Interviewer: A loop lysine, touched by both antibody chains, stands out in this site on the putative septation protein SpoVG from Heliobacterium modesticaldum.

The target sequence is: MTITDVRVRKVNLEGKMKAIVSVTFDNAFVVHDVKVVEGQKGLFVAMPSRRTPEGEYRDIAHPISAKAREQISVAVLNAYQEALASAIA

The starting antibody Fv is: VH: EVQLVQSGAEVKKPGESLKISCKGSGYISTKYNTGWVRQMPGKGLEWMGDIQLGNSNKYYSEKFKVQVTISADKSISTAYLQWSSLKASDTAMYYCARYYVFAQQLFIYWGQGTLVTVSS VL: DIVMTQTPLSLSVTPGQPASISCRSSQSLVQIFGKSRLHWYLQKPGQSPQLLIYEVNRPEEGVPDRFSGSGSGTDFTLKISRVEAEDVGVYYCMQGAGKHNTFGQGTKVEIK

Modelled complex:
Amino acid sequence: MTITDVRVRKVNLEGKMKAIVSVTFDNAFVVHDVKVVEGQKGLFVAMPSRRTPEGEYRDIAHPISAKAREQISVAVLNAYQEALASAIA
Amino acid sequence: EVQLVQSGAEVKKPGESLKISCKGSGYISTKYNTGWVRQMPGKGLEWMGDIQLGNSNKYYSEKFKVQVTISADKSISTAYLQWSSLKASDTAMYYCARYYVFAQQLFIYWGQGTLVTVSS
Amino acid sequence: DIVMTQTPLSLSVTPGQPASISCRSSQSLVQIFGKSRLHWYLQKPGQSPQLLIYEVNRPEEGVPDRFSGSGSGTDFTLKISRVEAEDVGVYYCMQGAGKHNTFGQGTKVEIK
Repeated sequence: MTITDVRVRKVNLEGKMKAIVSVTFDNAFVVHDVKVVEGQKGLFVAMPSRRTPEGEYRDIAHPISAKAREQISVAVLNAYQEALASAIA
Repeated sequence: EVQLVQSGAEVKKPGESLKISCKGSGYISTKYNTGWVRQMPGKGLEWMGDIQLGNSNKYYSEKFKVQVTISADKSISTAYLQWSSLKASDTAMYYCARYYVFAQQLFIYWGQGTLVTVSS
Repeated sequence: DIVMTQTPLSLSVTPGQPASISCRSSQSLVQIFGKSRLHWYLQKPGQSPQLLIYEVNRPEEGVPDRFSGSGSGTDFTLKISRVEAEDVGVYYCMQGAGKHNTFGQGTKVEIK
């Protein structure tokens, strides 16, 4: 599994949700609505999810290995940093 | 493969200082944060604090905030846990654990533990 | 700090029978974006802790499918559908939601 494109769809300069991102795998499959979020100890990546009637979030798509979690997070946050730099400049 | 190797067991007397280490390999150190976890003999796990290797930010449990110092040397991928004056009640197993900076404090990698014995 | 309370503190289980461990937090662990940061660790005798279930109900790689997690808000459960001899050890829940992480007291699982 190879990440072949990362596109930052929106950058928010205020609030805890910092960006909305789309990730393309193997030039064949795209996951939308990946989010960059400000947590208590820094940024993290939230996979797309649906709110249940009980108020919890259930993932629509998520990585199932540590390596995949790291690859997606690195790719998304690198793209965010580039997009943020452009938005400020 | 990611590996965490802790410094060896220590036998100390009350009032002595001690600095134990947790060295990582198989990854880029600035992308991981290191937590320290105490386990007293026959007791459960206690989170002591953690350090972000990339920016040196530290977070301490209130219980341990004035008892220990957490530090890091990112150039050698090593985190440290330090006492200026040990007490007998510091006798315990000390684990380091690491999580990827963006993995929501998920401790995936654990060291083998360092047994610290403090007795007269 | 968020207090994590496990029940029971000890289980003695006949092999092949189910086991259930409860974990309750003193504050809601609901997140606006993403899953609750409630994790389960297993410490087998003489070993370092190891990740078992993360973010409530996601098994870590290599964890048998007899392990499952559930819950929301303040109440969480770890279930083992059929306890095996290799499952002996102490199970801990942990919250990673705030600046101060906390473990439950642990639940010792033994074979009867």

How should we read the mutants?

Designer: Structures and effects on binding alike are inferred from computer predictions, with nothing measured. Numbering is sequential along each chain. Binder residues are marked heavy or light, and all others belong to the target.

Interviewer: The first mutant pairs heavy D50W with heavy Y100L. The aspartate forms a salt bridge with K41, and the tyrosine lies against E70, S73 and V74 on the target's helix. What happens?

Designer: Predicted binding is about the same, so the starting design stays. The tryptophan rests against K41, and the leucine keeps E70 and S73. New hydrogen bonds from heavy CDR1 may offset the lost salt bridge.

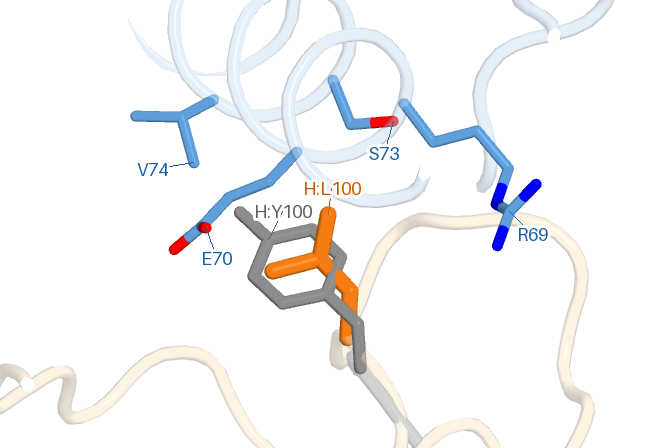
Heavy Y100L beside R69, E70, S73 and V74, with the old side chain gray, the new one orange and target residues blue. Dashes in these pictures mark polar contacts in a single prediction; the description keeps to bonds found in a majority of the models.

Interviewer: What about light G34R, where the CDR1 glycine only grazes Y57?

Designer: No real change in binding is expected. The arginine reaches F44 while light R37 loses it, possibly an even trade.

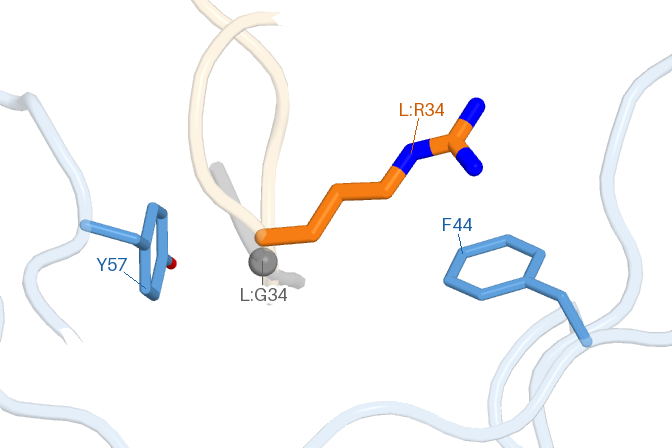
Light G34R with target F44 and Y57.

Interviewer: Next come heavy Y100M, heavy I108D and light K99A, all in CDR3 loops. The tyrosine meets the helix, the isoleucine brushes A66 and R69, and the lysine's backbone hydrogen-bonds to K41.

Designer: Predicted binding holds level. The aspartate gains a salt bridge with R69, but the methionine misses V74. Alanine keeps the backbone bond, which evidently needs no lysine side chain.

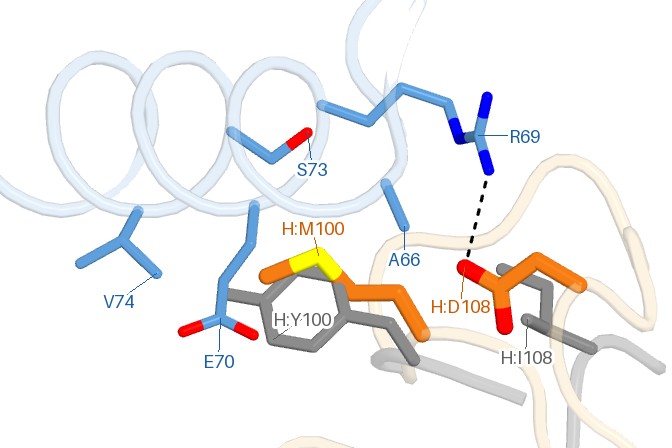
Heavy Y100M and heavy I108D with target A66, R69, E70, S73 and V74.

Interviewer: And light K35I with light K99T? Those lysines contact D59 and K41, respectively.

Designer: That mutant is expected to be a weaker binder. Threonine retains the K41 bond, while isoleucine moves to F44 and A46. Removing a positive charge near acidic D59 may hurt, though neither substitution is isolated.

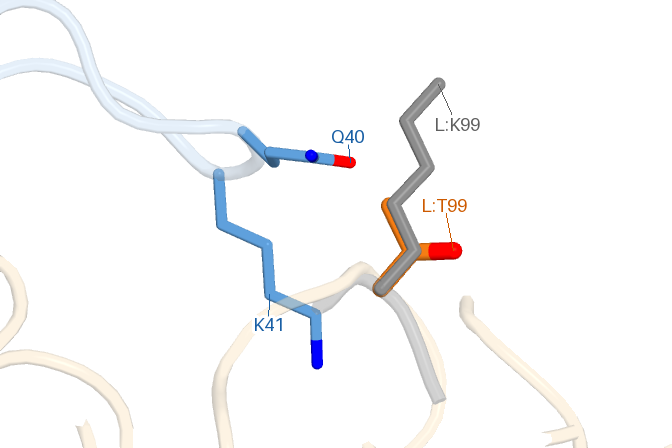
Light K99T with target Q40 and K41.

Interviewer: Heavy Y32H changes a hydrogen-bond partner of E70, and light R58S changes an arginine that touches H62 and pairs with D59. How do they fare together?

Designer: They leave predicted binding about where it is. Histidine preserves the E70 bond, and serine gives up the salt bridge. A new bond from heavy Q105 to K41 may help compensate.

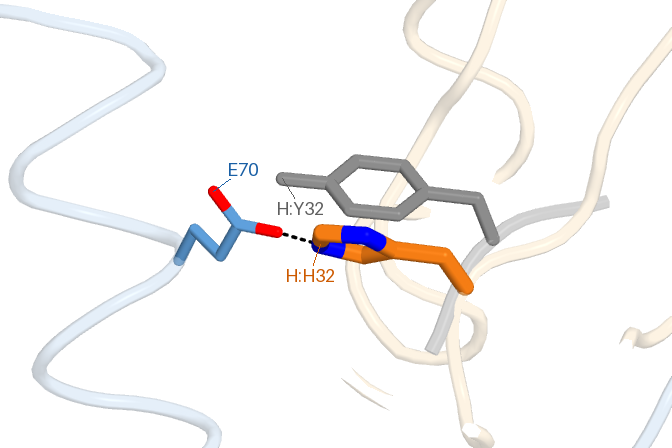
Heavy Y32H with target E70.

Interviewer: What does light K99Y do alone, at the backbone contact with K41?

Designer: Predicted binding is weaker, and the complex cannot be modelled with confidence. An aromatic ring may be too bulky beside this target loop, but there are no reliable contacts to confirm that.

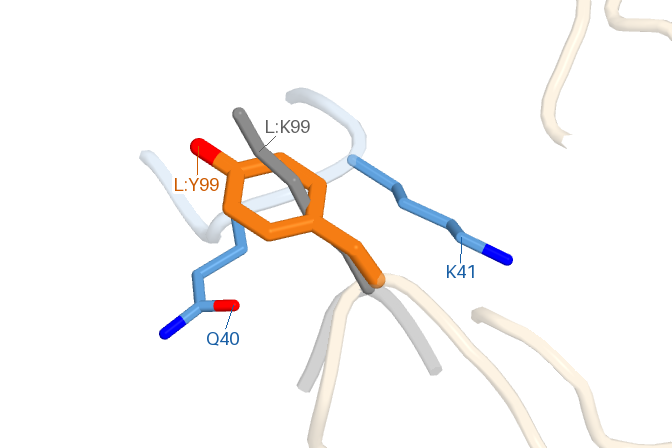
Light K99Y with target Q40 and K41.

Interviewer: Light F33V shrinks a ring that sits against target M17, K35 and V37.

Designer: The mutant is expected to bind about as well. Valine reaches the same residues, suggesting a smaller hydrophobic group suffices here.

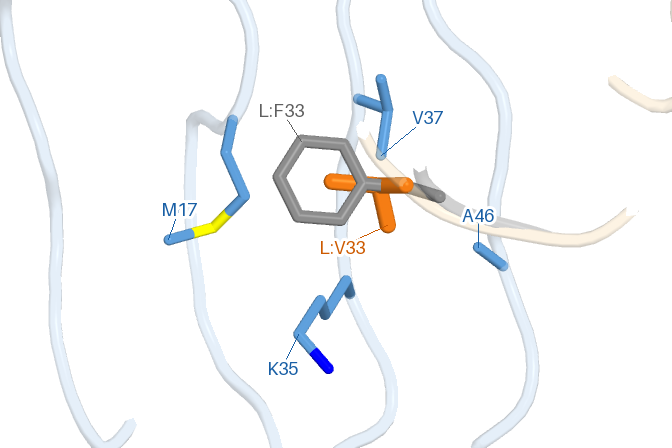
Light F33V with target M17, K35, V37 and A46.

Interviewer: Light R37Q replaces a CDR1 arginine lying against F44. What follows?

Designer: Predicted binding is stronger, making this the best design so far. Glutamine has no consistent target contact, so the contacts don't explain the gain. Perhaps a long, charged side chain is costly to bury beside hydrophobic F44.

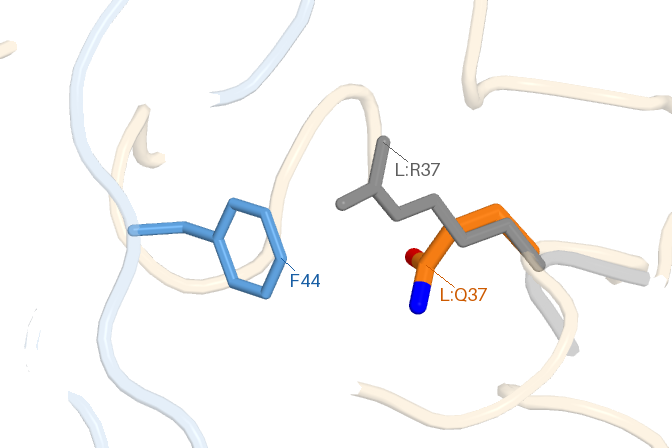
Light R37Q with target F44.

Interviewer: With that carried forward, consider heavy Y100I, heavy V101L and heavy F102L. The tyrosine contacts E70, S73 and V74, the valine skims L43, and the phenylalanine touches L77.

Designer: There is little change in predicted binding. Heavy I100 shifts to R69, heavy L101 bonds to the V45 backbone, and heavy L102 settles among V45, M47, P63 and R69. The loop seems to have several comparable ways to fit.

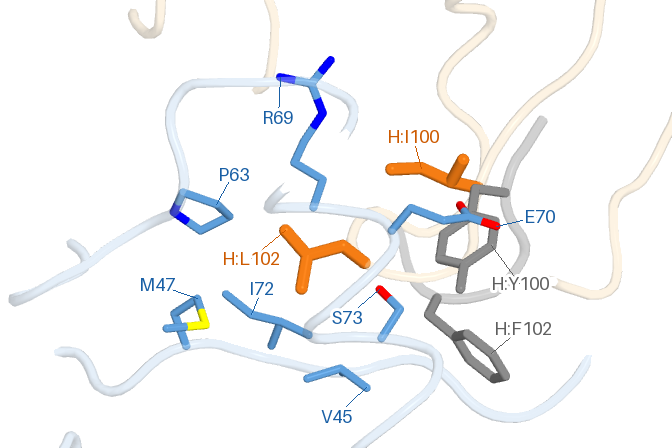
Heavy F102L and heavy Y100I with target V45, M47, P63, R69 and S73.

Interviewer: How about heavy N33L with heavy V101A? The asparagine has no regular partner, and the valine hardly reaches L43.

Designer: This is expected to be a slightly weaker binder. The leucine grazes K41, and the alanine meets F44 and the V45 backbone. Neighbouring heavy Y100 and heavy F102 lose packing against E70 and L77, which might outweigh those gains.

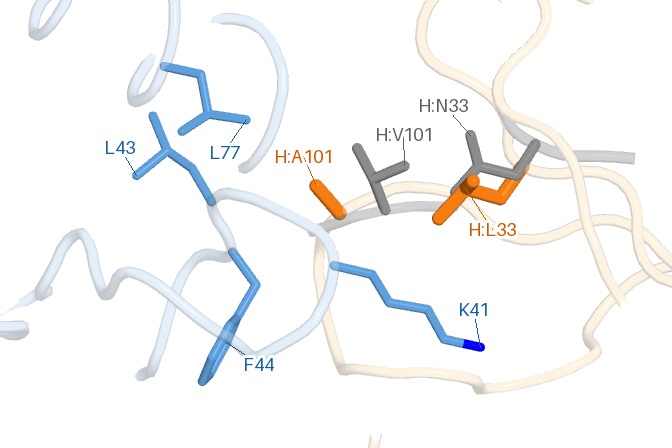
Heavy V101A and heavy N33L with target K41, L43, F44 and L77.

Interviewer: Now take heavy Y32H, light K99I and light N101D. The tyrosine bonds to E70, the lysine's backbone bonds to K41, and the asparagine brushes K41.

Designer: Predicted binding comes out weaker. The aspartate forms a salt bridge with K41 and the isoleucine touches Q40, but the antibody shifts, and the histidine bonds to the L43 backbone instead of E70. That rearrangement may cost more than the charge pair returns.

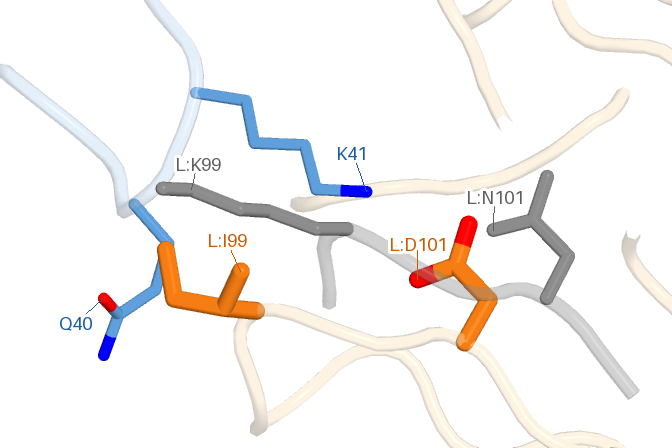
Light K99I and light N101D with target Q40 and K41.

Interviewer: Light I32E, light G34R and light K35P come together in CDR1. The isoleucine's backbone bonds to Y57, the glycine grazes Y57, and the lysine now only skims Y57 and D59.

Designer: This mutant is expected to be a much stronger binder and becomes the best design so far. Glutamate lies against Y57, arginine against F44 and proline against D59. Proline may stiffen the loop in a shape that suits these strands, but no single substitution can take the credit. The arginine alone makes no clear difference in the starting design.

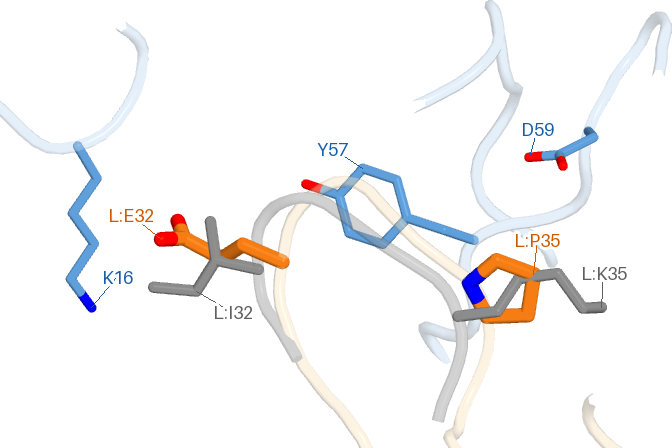
Light K35P and light I32E with target K16, Y57 and D59.

Interviewer: On that new background, heavy F102A removes a ring touching F44, S73 and L77.

Designer: Predicted binding is essentially unchanged. Alanine still reaches L77, and its backbone bonds to that of V45, so the ring appears dispensable.

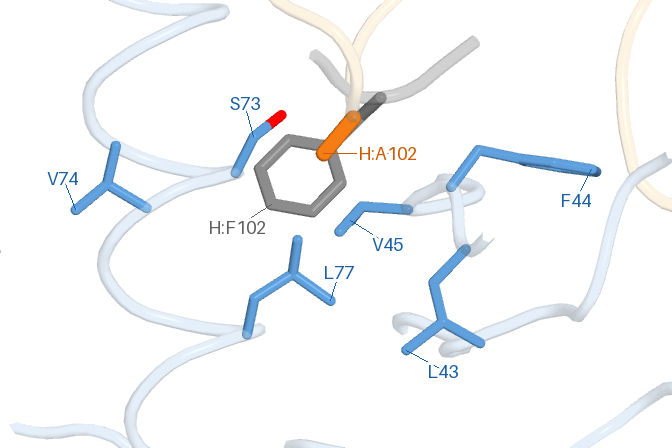
Heavy F102A with target F44, V45, S73 and L77.

Interviewer: What of heavy K31Y with light K99I? The first lysine just reaches N78, and the second contacts Q40 and K41.

Designer: Binding is predicted to stay similar. Tyrosine covers V74 and L77 and bonds to N78, while the isoleucine's backbone bonds to Q40 and K41. The added contacts bring no evident benefit.

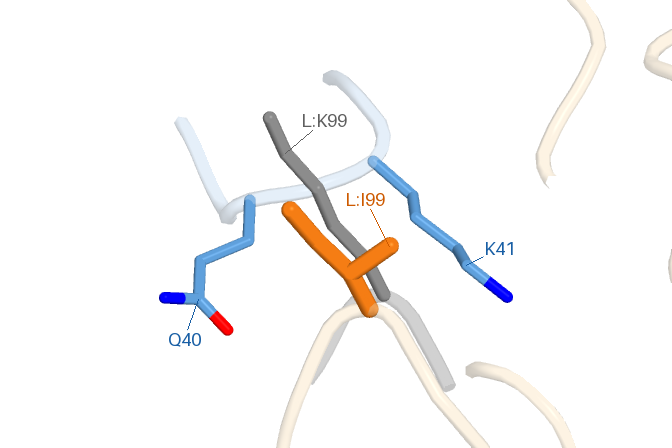
Light K99I with target Q40 and K41.

Interviewer: Light Q31A comes with light R58K. The glutamine brushes Y57, and the CDR2 arginine touches H62 and forms a salt bridge with D59.

Designer: Stronger binding is predicted, and both substitutions join the best design so far. Alanine and lysine keep the same partners as their predecessors, so the contacts explain neither the gain nor which substitution provides it.

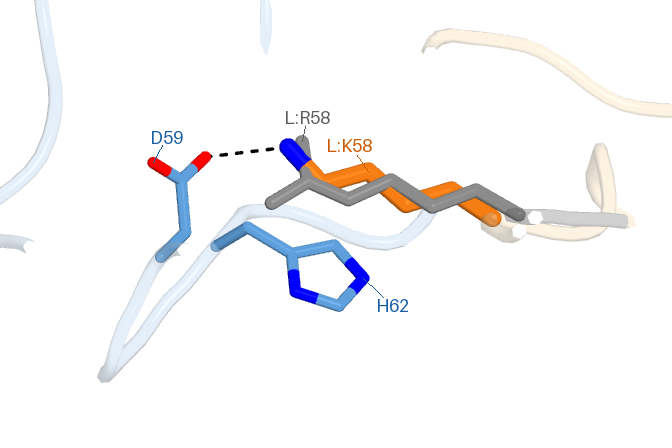
Light R58K with target D59 and H62.

Interviewer: And heavy S29F with light R34S? The serine has no lasting target contact, and the arginine rests on F44.

Designer: Expected binding hardly moves. The phenylalanine finds no partner either, and the new serine still touches F44, suggesting that contact needs no positive charge.

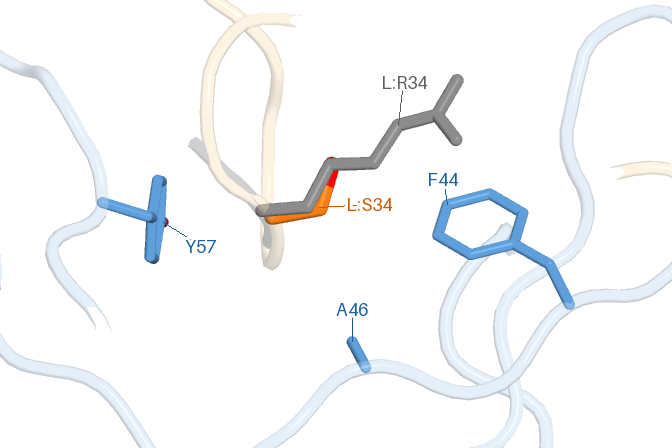
Light R34S with target F44, A46 and Y57.

Interviewer: What does light N101D do by itself, at the edge of K41?

Designer: It makes no appreciable difference to predicted binding. The aspartate only grazes K41 this time, apparently too poorly placed for a salt bridge.

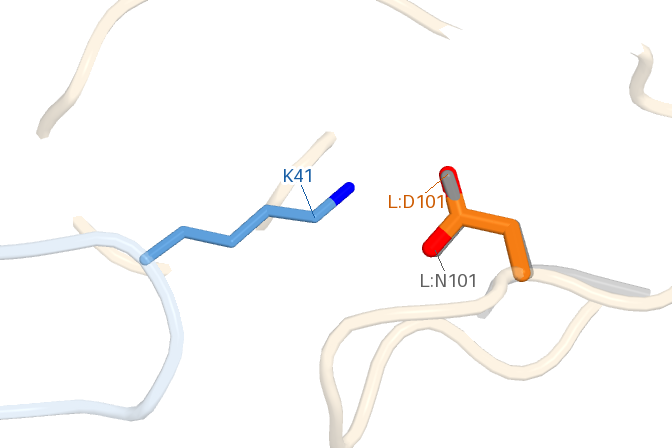
Light N101D with target K41.

Interviewer: Light R34Y and light E61Y replace residues touching F44 and S65, respectively.

Designer: Together they are expected to make a weaker binder. Light Y34 covers F44 and V37, light F33 loses V37, and light Y61 only brushes I64 and S65. Crowding between neighbouring rings or the loosened S65 contact could be responsible.

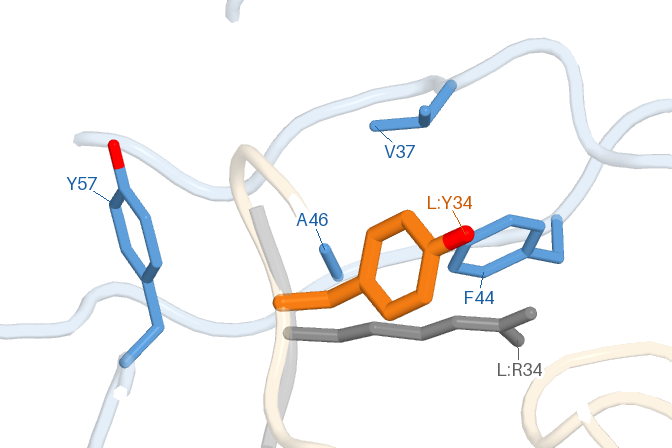
Light R34Y with target V37, F44, A46 and Y57.

Interviewer: Light F33Y adds a hydroxyl to the ring against M17 and V37.

Designer: Predicted binding remains much the same. Tyrosine keeps both contacts and adds target K35. As with valine, covering the hydrophobic patch seems to be enough.

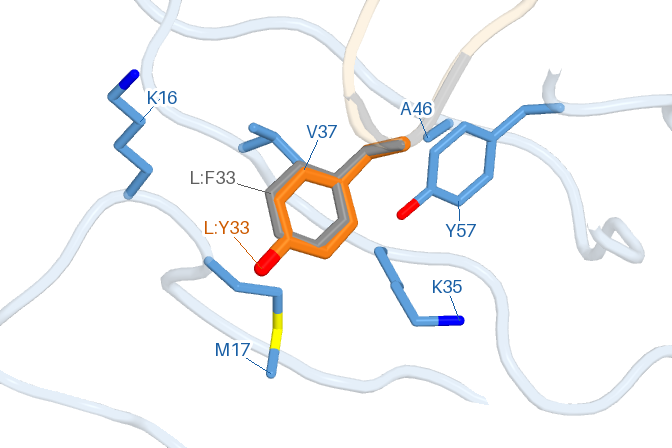
Light F33Y with target M17, K35 and V37.

Interviewer: Which design is best overall?

Designer: It carries Q31A, I32E, G34R, K35P, R37Q and R58K, all in the light chain. It is expected to be a far stronger binder than the start, and its confidently modelled interface includes a salt bridge from light E32 to K16.

Its sequence is: VH: EVQLVQSGAEVKKPGESLKISCKGSGYISTKYNTGWVRQMPGKGLEWMGDIQLGNSNKYYSEKFKVQVTISADKSISTAYLQWSSLKASDTAMYYCARYYVFAQQLFIYWGQGTLVTVSS VL: DIVMTQTPLSLSVTPGQPASISCRSSQSLVAEFRPSQLHWYLQKPGQSPQLLIYEVNKPEEGVPDRFSGSGSGTDFTLKISRVEAEDVGVYYCMQGAGKHNTFGQGTKVEIK

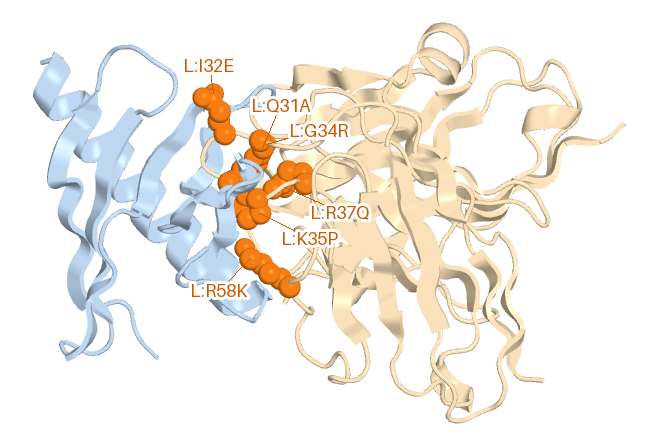
The final complex, with the target pale blue, the binder pale orange and side chains that differ from the start as orange spheres.

Interviewer: So what does this target want from a binder?

Designer: The predictions favor a light CDR1 fitted to the target's strands: glutamate at light 32, arginine at light 34 and proline at light 35 as a set, a hydrophobic or aromatic side chain at light 33, and glutamine over arginine at light 37. They also favor lysine at light 58, facing D59, together with alanine at light 31.

Around K41, the modelled interface rests on acidic heavy D50, aromatic heavy Y59, polar heavy Q105 and the backbone of light 99. Along the helix, heavy Y32 bonds to E70, light Y54 and light E60 hold R69, and heavy 100 and heavy 102 accept various hydrophobic side chains.

The predictions argue against tyrosine at light 99, paired tyrosines at light 34 and light 61, light K35I with light K99T and, mildly, heavy N33L with heavy V101A. They also disfavor combining heavy Y32H, light K99I and light N101D, which gains a salt bridge but moves the antibody on its target.